# Designing a nanobody against a UrcA family protein

The target is a UrcA family protein from Novosphingobium sp. 17-62-19.

Target sequence: MKFAAALTVAALHLHANAGAREQPATDAEREQAGDTYIGCQIEKARRLDDGLSDAMTIGRAIAASCRTEMENLARVLAKGEKRDRVRLLVIDRLASHAAQDASVVVLLERKRRTDPGMRQ

Starting nanobody, numbered sequentially along its chain: EVQLVESGGGLVQPGGSLRLSCAASDYPLEIYNVGWYRQAPGKGREFVAAISTGGSTKYADSVKGRFTISRDNSKNTVYLQMNSLRAEDTAVYYCAASLGSLSRFLYWGQGTQVTVSS

Predicted complex (target, then binder):
């Protein structure tokens, strides 16, 4: 027996067949989890990038610092997913590439700082 | 890293059609919100269309009714069908992807040229 506990559940007066499966996340929930993870990466990139270390070194530190946010995004993306292979790929991709993904954030933040028109 | 490759651009007459593709090679694109943007010579990059992970779509006013964004997760590809093309649609078209909102920290493709000319 599963219950989906989503913010929109109160607006739906459905007889839940007491199936224990969660409802898929909404677009808003997925965007919020993604924005929270990206926000952590950007904040840490701005704090940790000394301009001297290579981006992957900083990316590894960011991945460690934002692990909770990464894990929450993975959980939200996999919520209610019936295709086991897709669910496993989401979890594996985010976890195994976290440092590489963060290093891209470092490089993009460096470009933003050096372009006066983009410093906002 | 997400790598996006656009294809399907080219030269077409006014009133014609083109179908752009945005494919990813490393990662299920289905977990990304995907958008199309375009940049004409001497102008800033502008929003064209977007599709959410849940399938919801948005369009710039200038393309509504003429352009359709769609996704085919089995081919790991997002499409932009462009009908009734006009000279002002001439631009480099970029796809972009984000795990969050498309207003925040996008991964970009290299772009594909669309030229509408008689």
């Amino acid at each position: 027996m599963k219950f989906a506990a989503a913010l929109t559940v109160a607006a739906l007066h459905l007889h839940a067949n007491a199936g224990a499966r969660e409802q898929p996340a909404t677009d808003a929930e997925r965007e919020q989890a993604g924005d929270t993870y990206i926000g952590c990466q950007i904040e840490k990139a701005r704090r940790l990038d000394d301009g001297l270390s290579d981006a992957m070194t900083i990316g590894r530190a960011i991945a460690a610092s934002c692990r909770t946010e990464m894990e929450n995004l993975a959980r939200v993306l996999a919520k209610g997913e019936k295709r086991d292979r897709v669910r496993l790929l989401v979890i594996d991709r985010l976890a195994s590439h976290a440092a590489q993904d963060a290093s891209v954030v470092v490089l993009l933040e460096r470009k933003r700082r050096t372009d006066p028109g983009m410093r906002q | 890293e997400v790598q996006l490759v656009e294809s399907g651009g080219g030269l077409v007459q006014p009133g014609g059609s083109l179908r752009l593709s945005c494919a990813a090679s490393d990662y299920p694109l289905e977990i990304y919100n995907v958008g199309w943007y375009r940049q004409a010579p001497g102008k800033g990059r502008e929003f064209v269309a977007a599709i959410s992970t849940g399938g919801s779509t948005k369009y710039a006013d200038s393309v509504k009714g003429r352009f359709t964004i769609s996704r085919d997760n089995s081919k790991n590809t997002v499409y932009l069908q462009m009908n009734s093309l006009r000279a002002e649609d001439t631009a480099v078209y970029y796809c972009a992807a984000s795990l969050g909102s498309l207003s925040r920290f996008l991964y970009w493709g290299q772009g594909t040229q669309v030229t509408v000319s008689s």

Every structure described here, and every gain, loss or lack of change in binding, is computed rather than measured.

## CDR2 and CDR3 along the acidic helix

Problem 1. Binder Ser52, in CDR2, hydrogen-bonds to target Asp27. Does Ser52→Trp favour predicted binding or disfavour it?

Solution. It favours predicted binding, and the variant becomes the working design. Trp52 rests against target Asp27 and hydrogen-bonds to target Glu31, while binder Ser56 gains a backbone hydrogen bond to that aspartate. The indole probably helps by combining a broad surface with a donor that reaches farther.

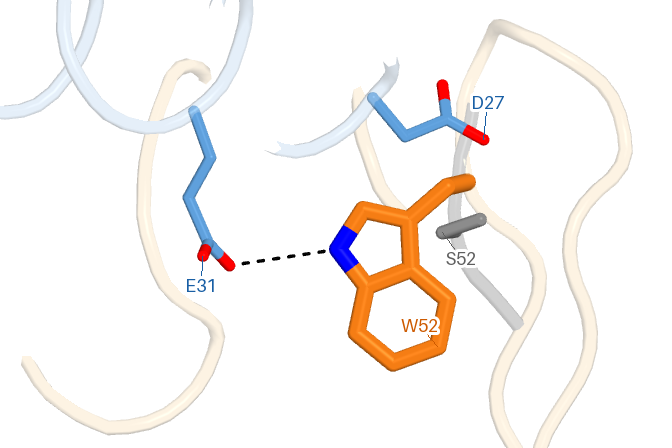
Ser52→Trp beside target Asp27 and Glu31, with the old side chain in gray, the new one in orange and target residues in blue. Dashes in these pictures mark polar contacts in a single prediction; the text follows the consensus of the predictions, so the two can differ.

Problem 2. Binder Gly54 makes a backbone hydrogen bond to target Asp27. Can you assess whether Gly54→Lys makes a better or a worse predicted binder?

Solution. A worse predicted binder, so glycine stays. Lys54 keeps the bond and lies against target Asp27, and binder Thr53 gains a hydrogen bond to target Arg30. These contacts do not explain the decline; the turn may need glycine's backbone freedom.

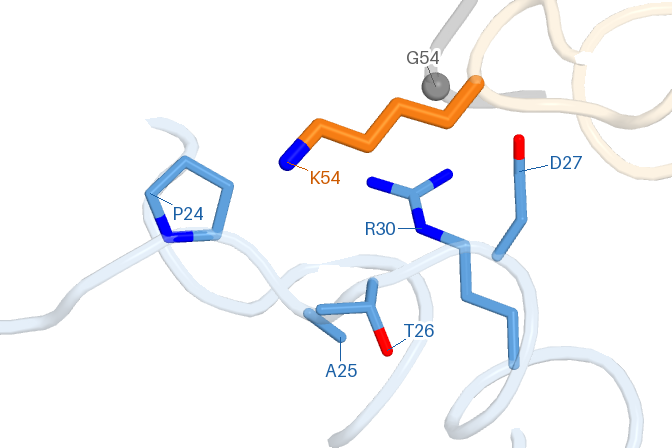
Gly54→Lys near target Pro24, Asp27 and Arg30.

Problem 3. Binder Ser101, in CDR3, touches target Glu31 and makes a backbone hydrogen bond to target Asp35. Briefly: Ser101→Thr and predicted binding?

Solution. It greatly impairs predicted binding, and serine stays. Thr101 keeps both contacts and adds packing against target Asp35. Binder Pro28 also meets target His97, and binder Tyr32 bonds to target Asp101. The contacts leave the loss unexplained, though threonine's branching might strain the loop.

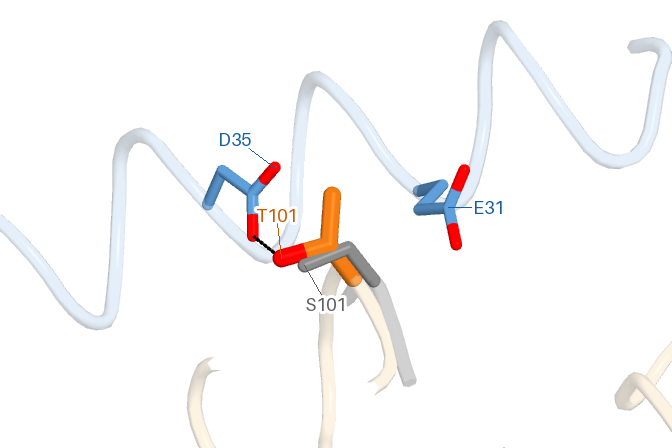
Ser101→Thr with target Glu31 and Asp35.

## CDR1 and CDR3 on the nonpolar face

Problem 4. Binder Ile31, in CDR1, sits against target Leu77 and Leu94. Identify the impact of Ile31→Phe on modelled binding strength.

Solution. Modelled strength increases, and Phe31 joins the working design. It keeps both leucines and reaches target Val90 and Arg93, suggesting that the ring covers this largely nonpolar patch more fully. Elsewhere, binder Val2 meets target Gln100, binder Tyr32 bonds to target Asp101, and binder Leu99 trades target Leu94 for Ile38.

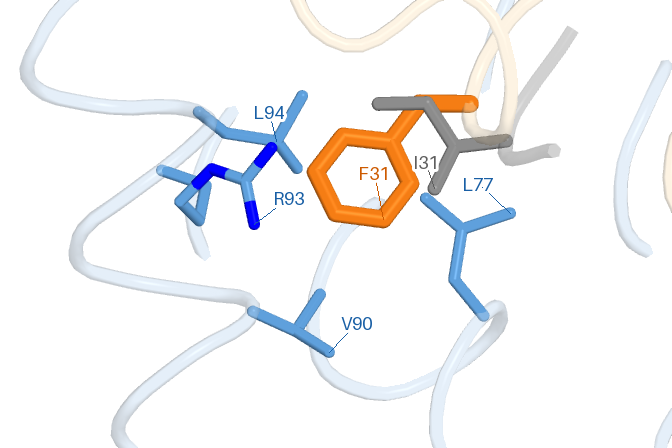
Ile31→Phe among target Leu77, Val90, Arg93 and Leu94.

Problem 5. Binder Gly100, in CDR3, only grazes target Glu31, Gly34, Asp35 and Ile38. Is predicted binding diminished in the Gly100→Ile variant?

Solution. Yes, it is predicted to fall sharply, and glycine stays. The variant cannot be placed reliably on the target. Glycine probably lets the loop approach the helix too closely for a branched side chain to fit.

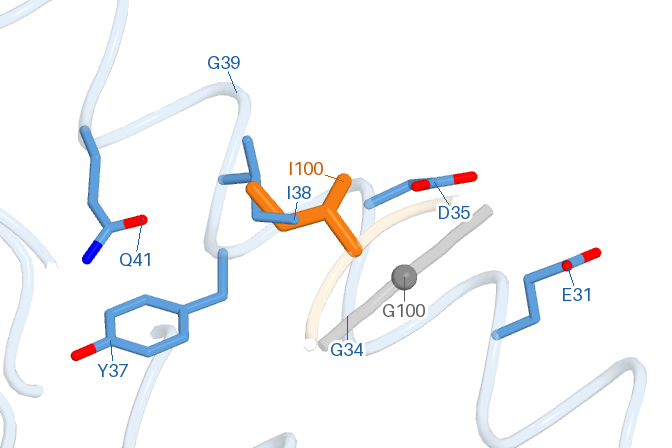
Gly100→Ile, laid onto the earlier design's pose, near target Glu31, Gly34, Asp35 and Ile38.

Problem 6. Leucine branches farther from the backbone than isoleucine. At the same lightly touching position, is the Gly100→Leu variant a stronger or weaker predicted binder than the working design?

Solution. Far weaker by prediction, so it is set aside. Again the binding arrangement is uncertain. Moving the branch offers no rescue, which points to bulk or lost flexibility as the difficulty.

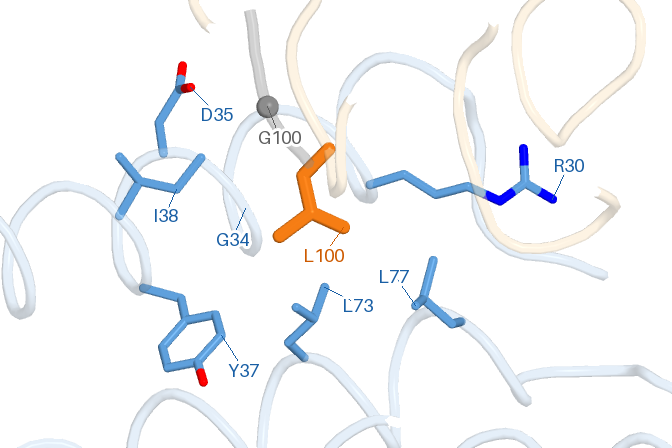
Gly100→Leu with target Gly34, Asp35, Tyr37 and Ile38.

Problem 7. Binder Leu99, in CDR3, nestles against target Tyr37, Ile38 and Leu73. Does Leu99→Trp favour computed binding or disfavour it?

Solution. It strongly disfavours computed binding, and leucine stays. Trp99 keeps target Leu73 but exchanges the other two partners for target Leu77 and Leu94. CDR1 contacts shift too, bringing binder Glu30 near the like charge of target Glu81. The large ring seems to disturb how the binder sits.

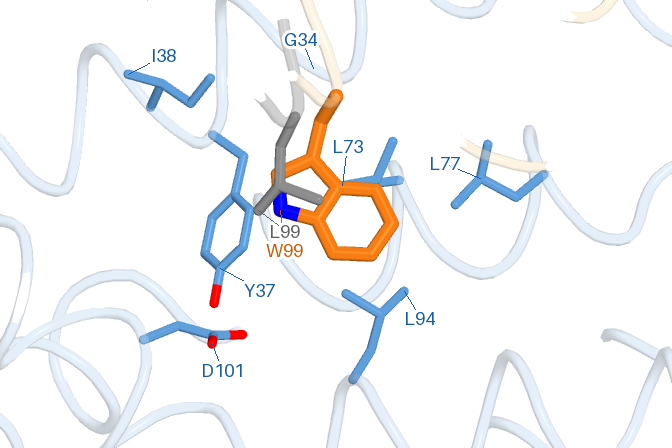
Leu99→Trp among target Tyr37, Ile38, Leu73, Leu77 and Leu94.

## Around target His97 and Asp101

Problem 8. Binder Tyr27, in CDR1, leans on target His97. Would you judge that Tyr27→Asp makes a better or a worse predicted binder?

Solution. A worse predicted binder, so tyrosine stays. The new aspartate forms a salt bridge with target Arg93, but among other shifts binder Phe31 loses target Leu77 and Arg93. An ion pair apparently does not repay the lost aromatic packing.

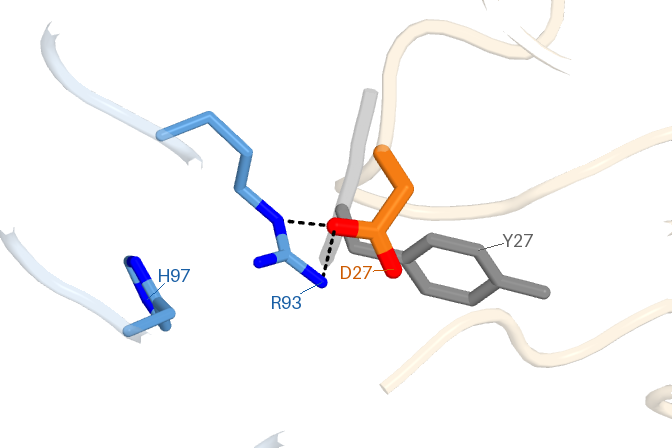
Binder Tyr27→Asp beside target Arg93 and His97.

Problem 9. Binder Leu106, in CDR3, lies against target Asp101. Briefly: Leu106→Asn and modelled binding?

Solution. It severely impairs modelled binding and is not kept. Asn106 has no lasting target contact, and binder Arg104 loses its hold on target Asp35 and Ile38, although binder Phe105 gains packing. Leucine's nonpolar bulk may support the loop's shape, even opposite a charged residue.

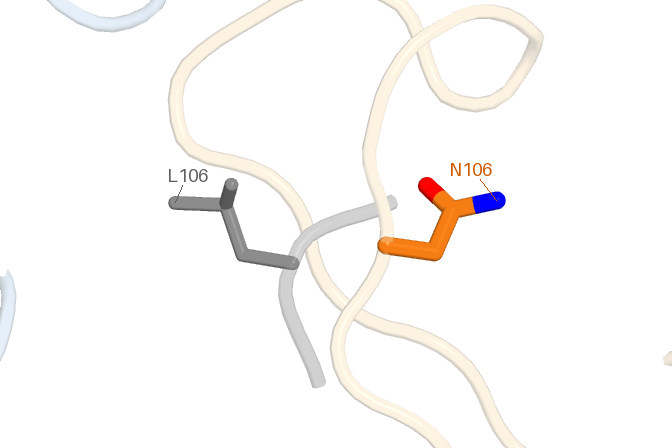
Leu106→Asn, with the old binder laid onto the new pose and no target residue close enough to draw.

## CDR2 and CDR3 from target Asp27 to Ile38

Problem 10. Binder Trp52 covers target Asp27 and hydrogen-bonds to target Glu31. Identify the impact of Trp52→Gly on predicted binding strength.

Solution. Predicted strength decreases, and tryptophan stays. Gly52 makes no persistent contact, and binder Gly54 and Ser56 lose their backbone bonds to target Asp27. Together with the first trial, this suggests that tryptophan also steadies its neighbours.

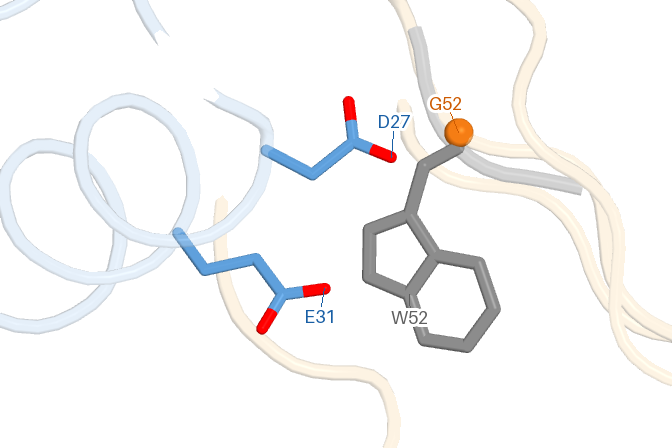
Trp52→Gly with target Asp27 and Glu31.

Problem 11. Binder Leu99 still contacts target Tyr37, Ile38 and Leu73. Is expected binding diminished in the Leu99→Ala variant?

Solution. Yes, expected binding is greatly diminished, and leucine stays. Ala99 reaches only target Ile38, while binder Ser56, Ser101 and Arg104 also lose contacts. A methyl group probably leaves this hydrophobic site underfilled.

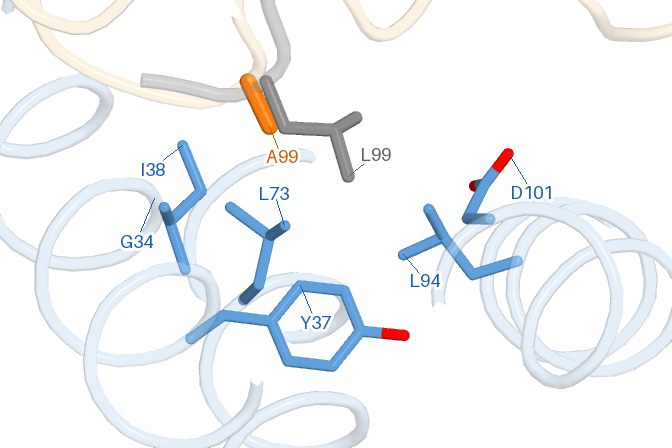
Leu99→Ala near target Tyr37, Ile38 and Leu73.

Problem 12. Binder Gly55, in CDR2, just brushes target Asp27. Is the Gly55→Ser variant a stronger or weaker predicted binder than the working design?

Solution. Neither: it is predicted to be about on par, and glycine is retained. Ser55 makes the same glancing contact, so a small side chain appears tolerated without adding anything useful.

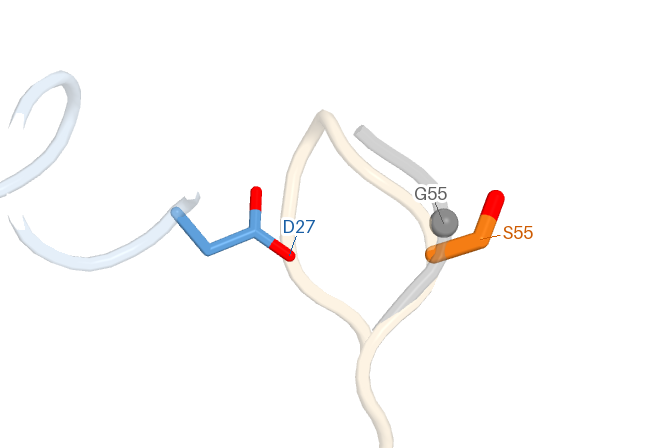
Gly55→Ser beside target Asp27.

Problem 13. Consider binder Leu99 again, against target Tyr37, Ile38 and Leu73. Does Leu99→Phe favour predicted binding or disfavour it?

Solution. It heavily disfavours predicted binding and is dropped. Phe99 keeps those partners and adds target Gly34, Leu94 and Asp101, so contacts alone do not explain the result. With alanine and tryptophan also faring badly, the site seems to need leucine's particular size and shape.

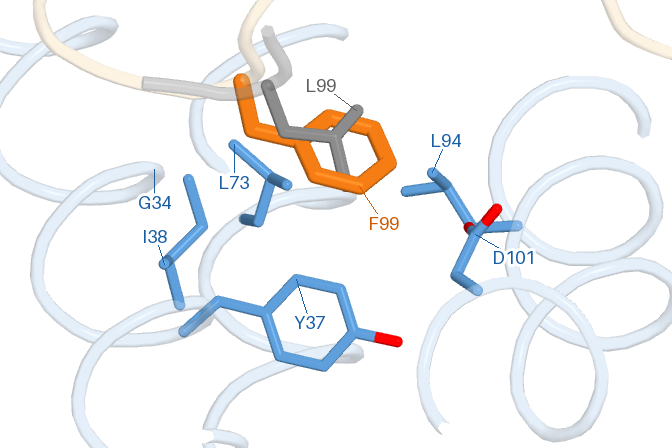
Leu99→Phe among target Gly34, Tyr37, Ile38, Leu73, Leu94 and Asp101.

Problem 14. Binder Arg104, in CDR3, hydrogen-bonds to the backbone of target Asp35 and touches target Ile38. Can you assess whether Arg104→His makes a better or a worse modelled binder?

Solution. Neither; modelled binding stays comparable, and arginine remains. His104 still touches target Ile38 but lacks the hydrogen bond, which suggests that this bond contributes little.

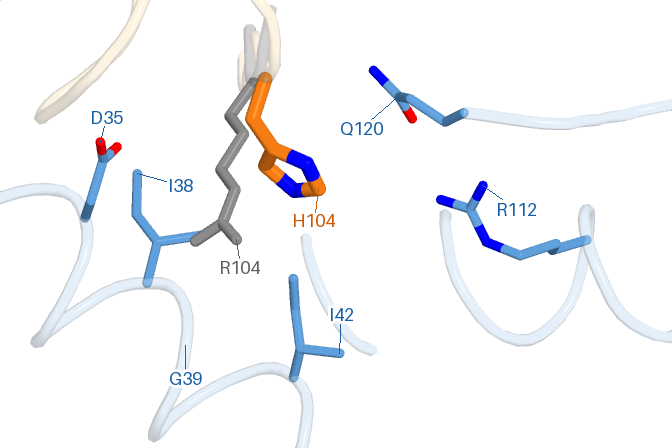
Arg104→His near target Asp35, Ile38, Gly39 and Ile42.

## Loops facing the target's charged residues

Problem 15. Binder Tyr32, in CDR1, hydrogen-bonds to target Asp101. Briefly: Tyr32→Phe and predicted binding?

Solution. It improves predicted binding, and Phe32 enters the working design. The ring has no stable target contact, but binder Tyr27 gains packing against target Leu94, and binder Thr53 bonds to target Asp27. Binder Leu99 loses target Ile38. The benefit may be indirect, with removal of the hydroxyl letting the loops settle differently.

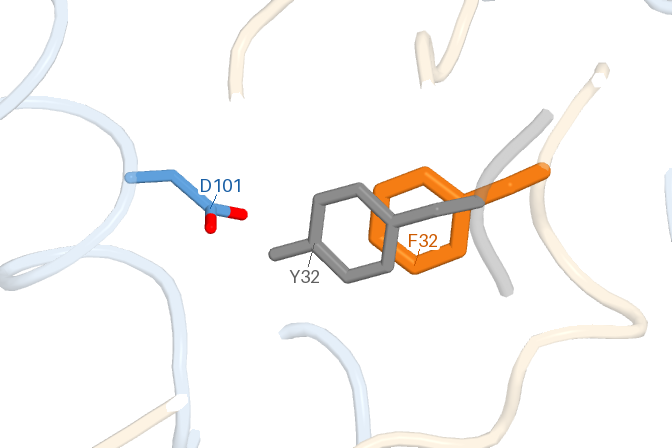
Tyr32→Phe with target Asp101.

Problem 16. Binder Gly54 retains its backbone bond to target Asp27. Identify the impact of Gly54→His on computed binding strength.

Solution. Computed strength decreases steeply, and glycine stays. His54 gives up that bond to touch and hydrogen-bond with target Arg30. The contacts just gained by binder Tyr27 and Thr53 vanish, as does that of binder Leu106. As with lysine, a side chain may distort the turn.

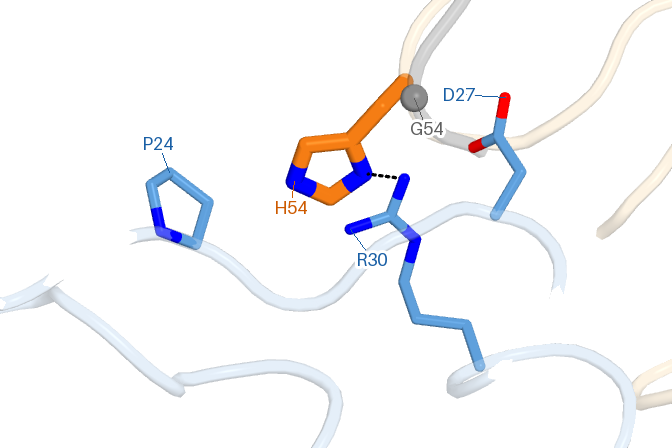
Gly54→His near target Pro24, Asp27 and Arg30.

Problem 17. Take the same glycine, bonded to target Asp27. Is predicted binding diminished in the Gly54→Asp variant?

Solution. Yes, the predicted loss is large, and the replacement is rejected. No dependable model of the complex emerges. Repulsion from target Asp27 may contribute, but setbacks with basic, aromatic and acidic side chains suggest a need for glycine itself.

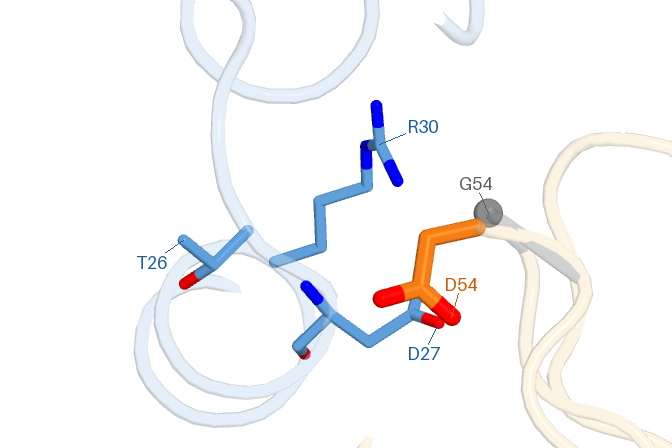
Gly54→Asp, laid onto the earlier design's pose, beside target Thr26, Asp27 and Arg30.

Problem 18. Binder Leu106 rests on target Asp101. Is the Leu106→Glu variant a stronger or weaker predicted binder than the working design?

Solution. Much weaker by prediction, so leucine stays. The variant's placement is too uncertain to assign contacts. Like asparagine, glutamate probably removes nonpolar support, and it would also bring negative charge towards the target's aspartate.

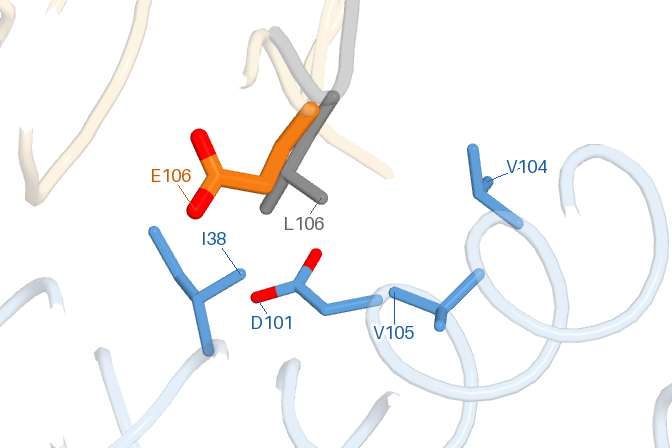
Leu106→Glu with target Ile38, Asp101, Val104 and Val105.

Problem 19. Binder Pro28, in CDR1, touches target Arg93. Does Pro28→Ile favour modelled binding or disfavour it?

Solution. It strongly disfavours modelled binding, and proline stays. Ile28 keeps target Arg93 and adds target His97. Despite some gains elsewhere, binder Tyr27 loses target Leu94 and binder Thr53 loses its bond to target Asp27. Proline's rigidity may hold CDR1 in a useful shape.

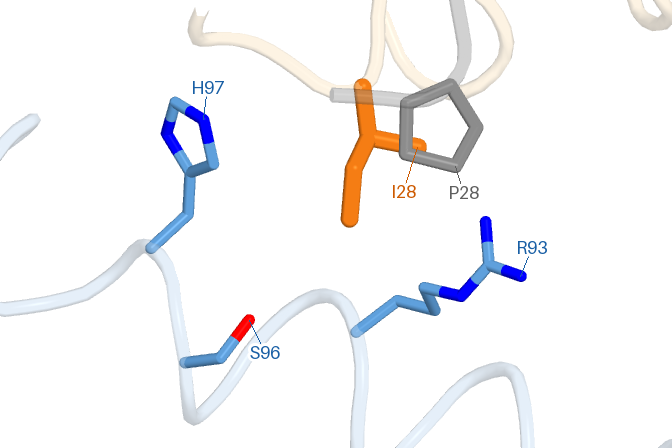
Pro28→Ile near target Arg93, Ser96 and His97.

## The whole interface

The best design carries Ile31→Phe + Tyr32→Phe + Ser52→Trp. It is predicted to bind far better than the starting nanobody, and its interface is modelled with confidence.

Final sequence: EVQLVESGGGLVQPGGSLRLSCAASDYPLEFFNVGWYRQAPGKGREFVAAIWTGGSTKYADSVKGRFTISRDNSKNTVYLQMNSLRAEDTAVYYCAASLGSLSRFLYWGQGTQVTVSS

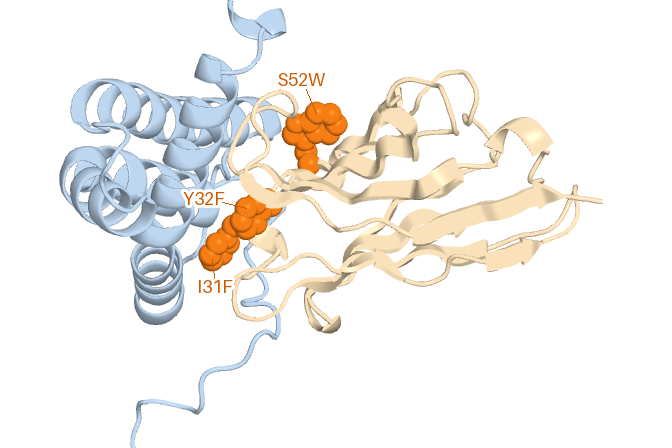
The final complex, with the target in pale blue, the binder in pale orange and the side chains that differ from the start as orange spheres.

On the target's nonpolar face, the predictions favour well-fitted hydrophobic side chains. Binder Phe31 spans target Leu77, Val90, Arg93 and Leu94 and reaches the target's loop residues Leu12 and Leu14. Binder position 99 prefers leucine against target Tyr37 and Leu73. Near target Asp101, the favoured binder residues are tyrosine at 27, phenylalanine at 32 and leucine at 106, with binder Tyr27 and Tyr107 supplying hydrogen bonds to the acid.

Along the acidic helix, the predictions favour tryptophan at binder position 52, against target Asp27 and Glu31, and serine at 101, bonded to target Asp35. Binder positions 55 and 104 tolerate the replacements tried, without benefit.

The predictions argue against adding side chains at binder Gly54 or Gly100, resizing Leu99, making Leu106 polar, or giving up the rings of Tyr27 and Pro28. Extra contacts alone are a poor guide here: the favoured designs appear to combine snug packing with loops that keep their shape.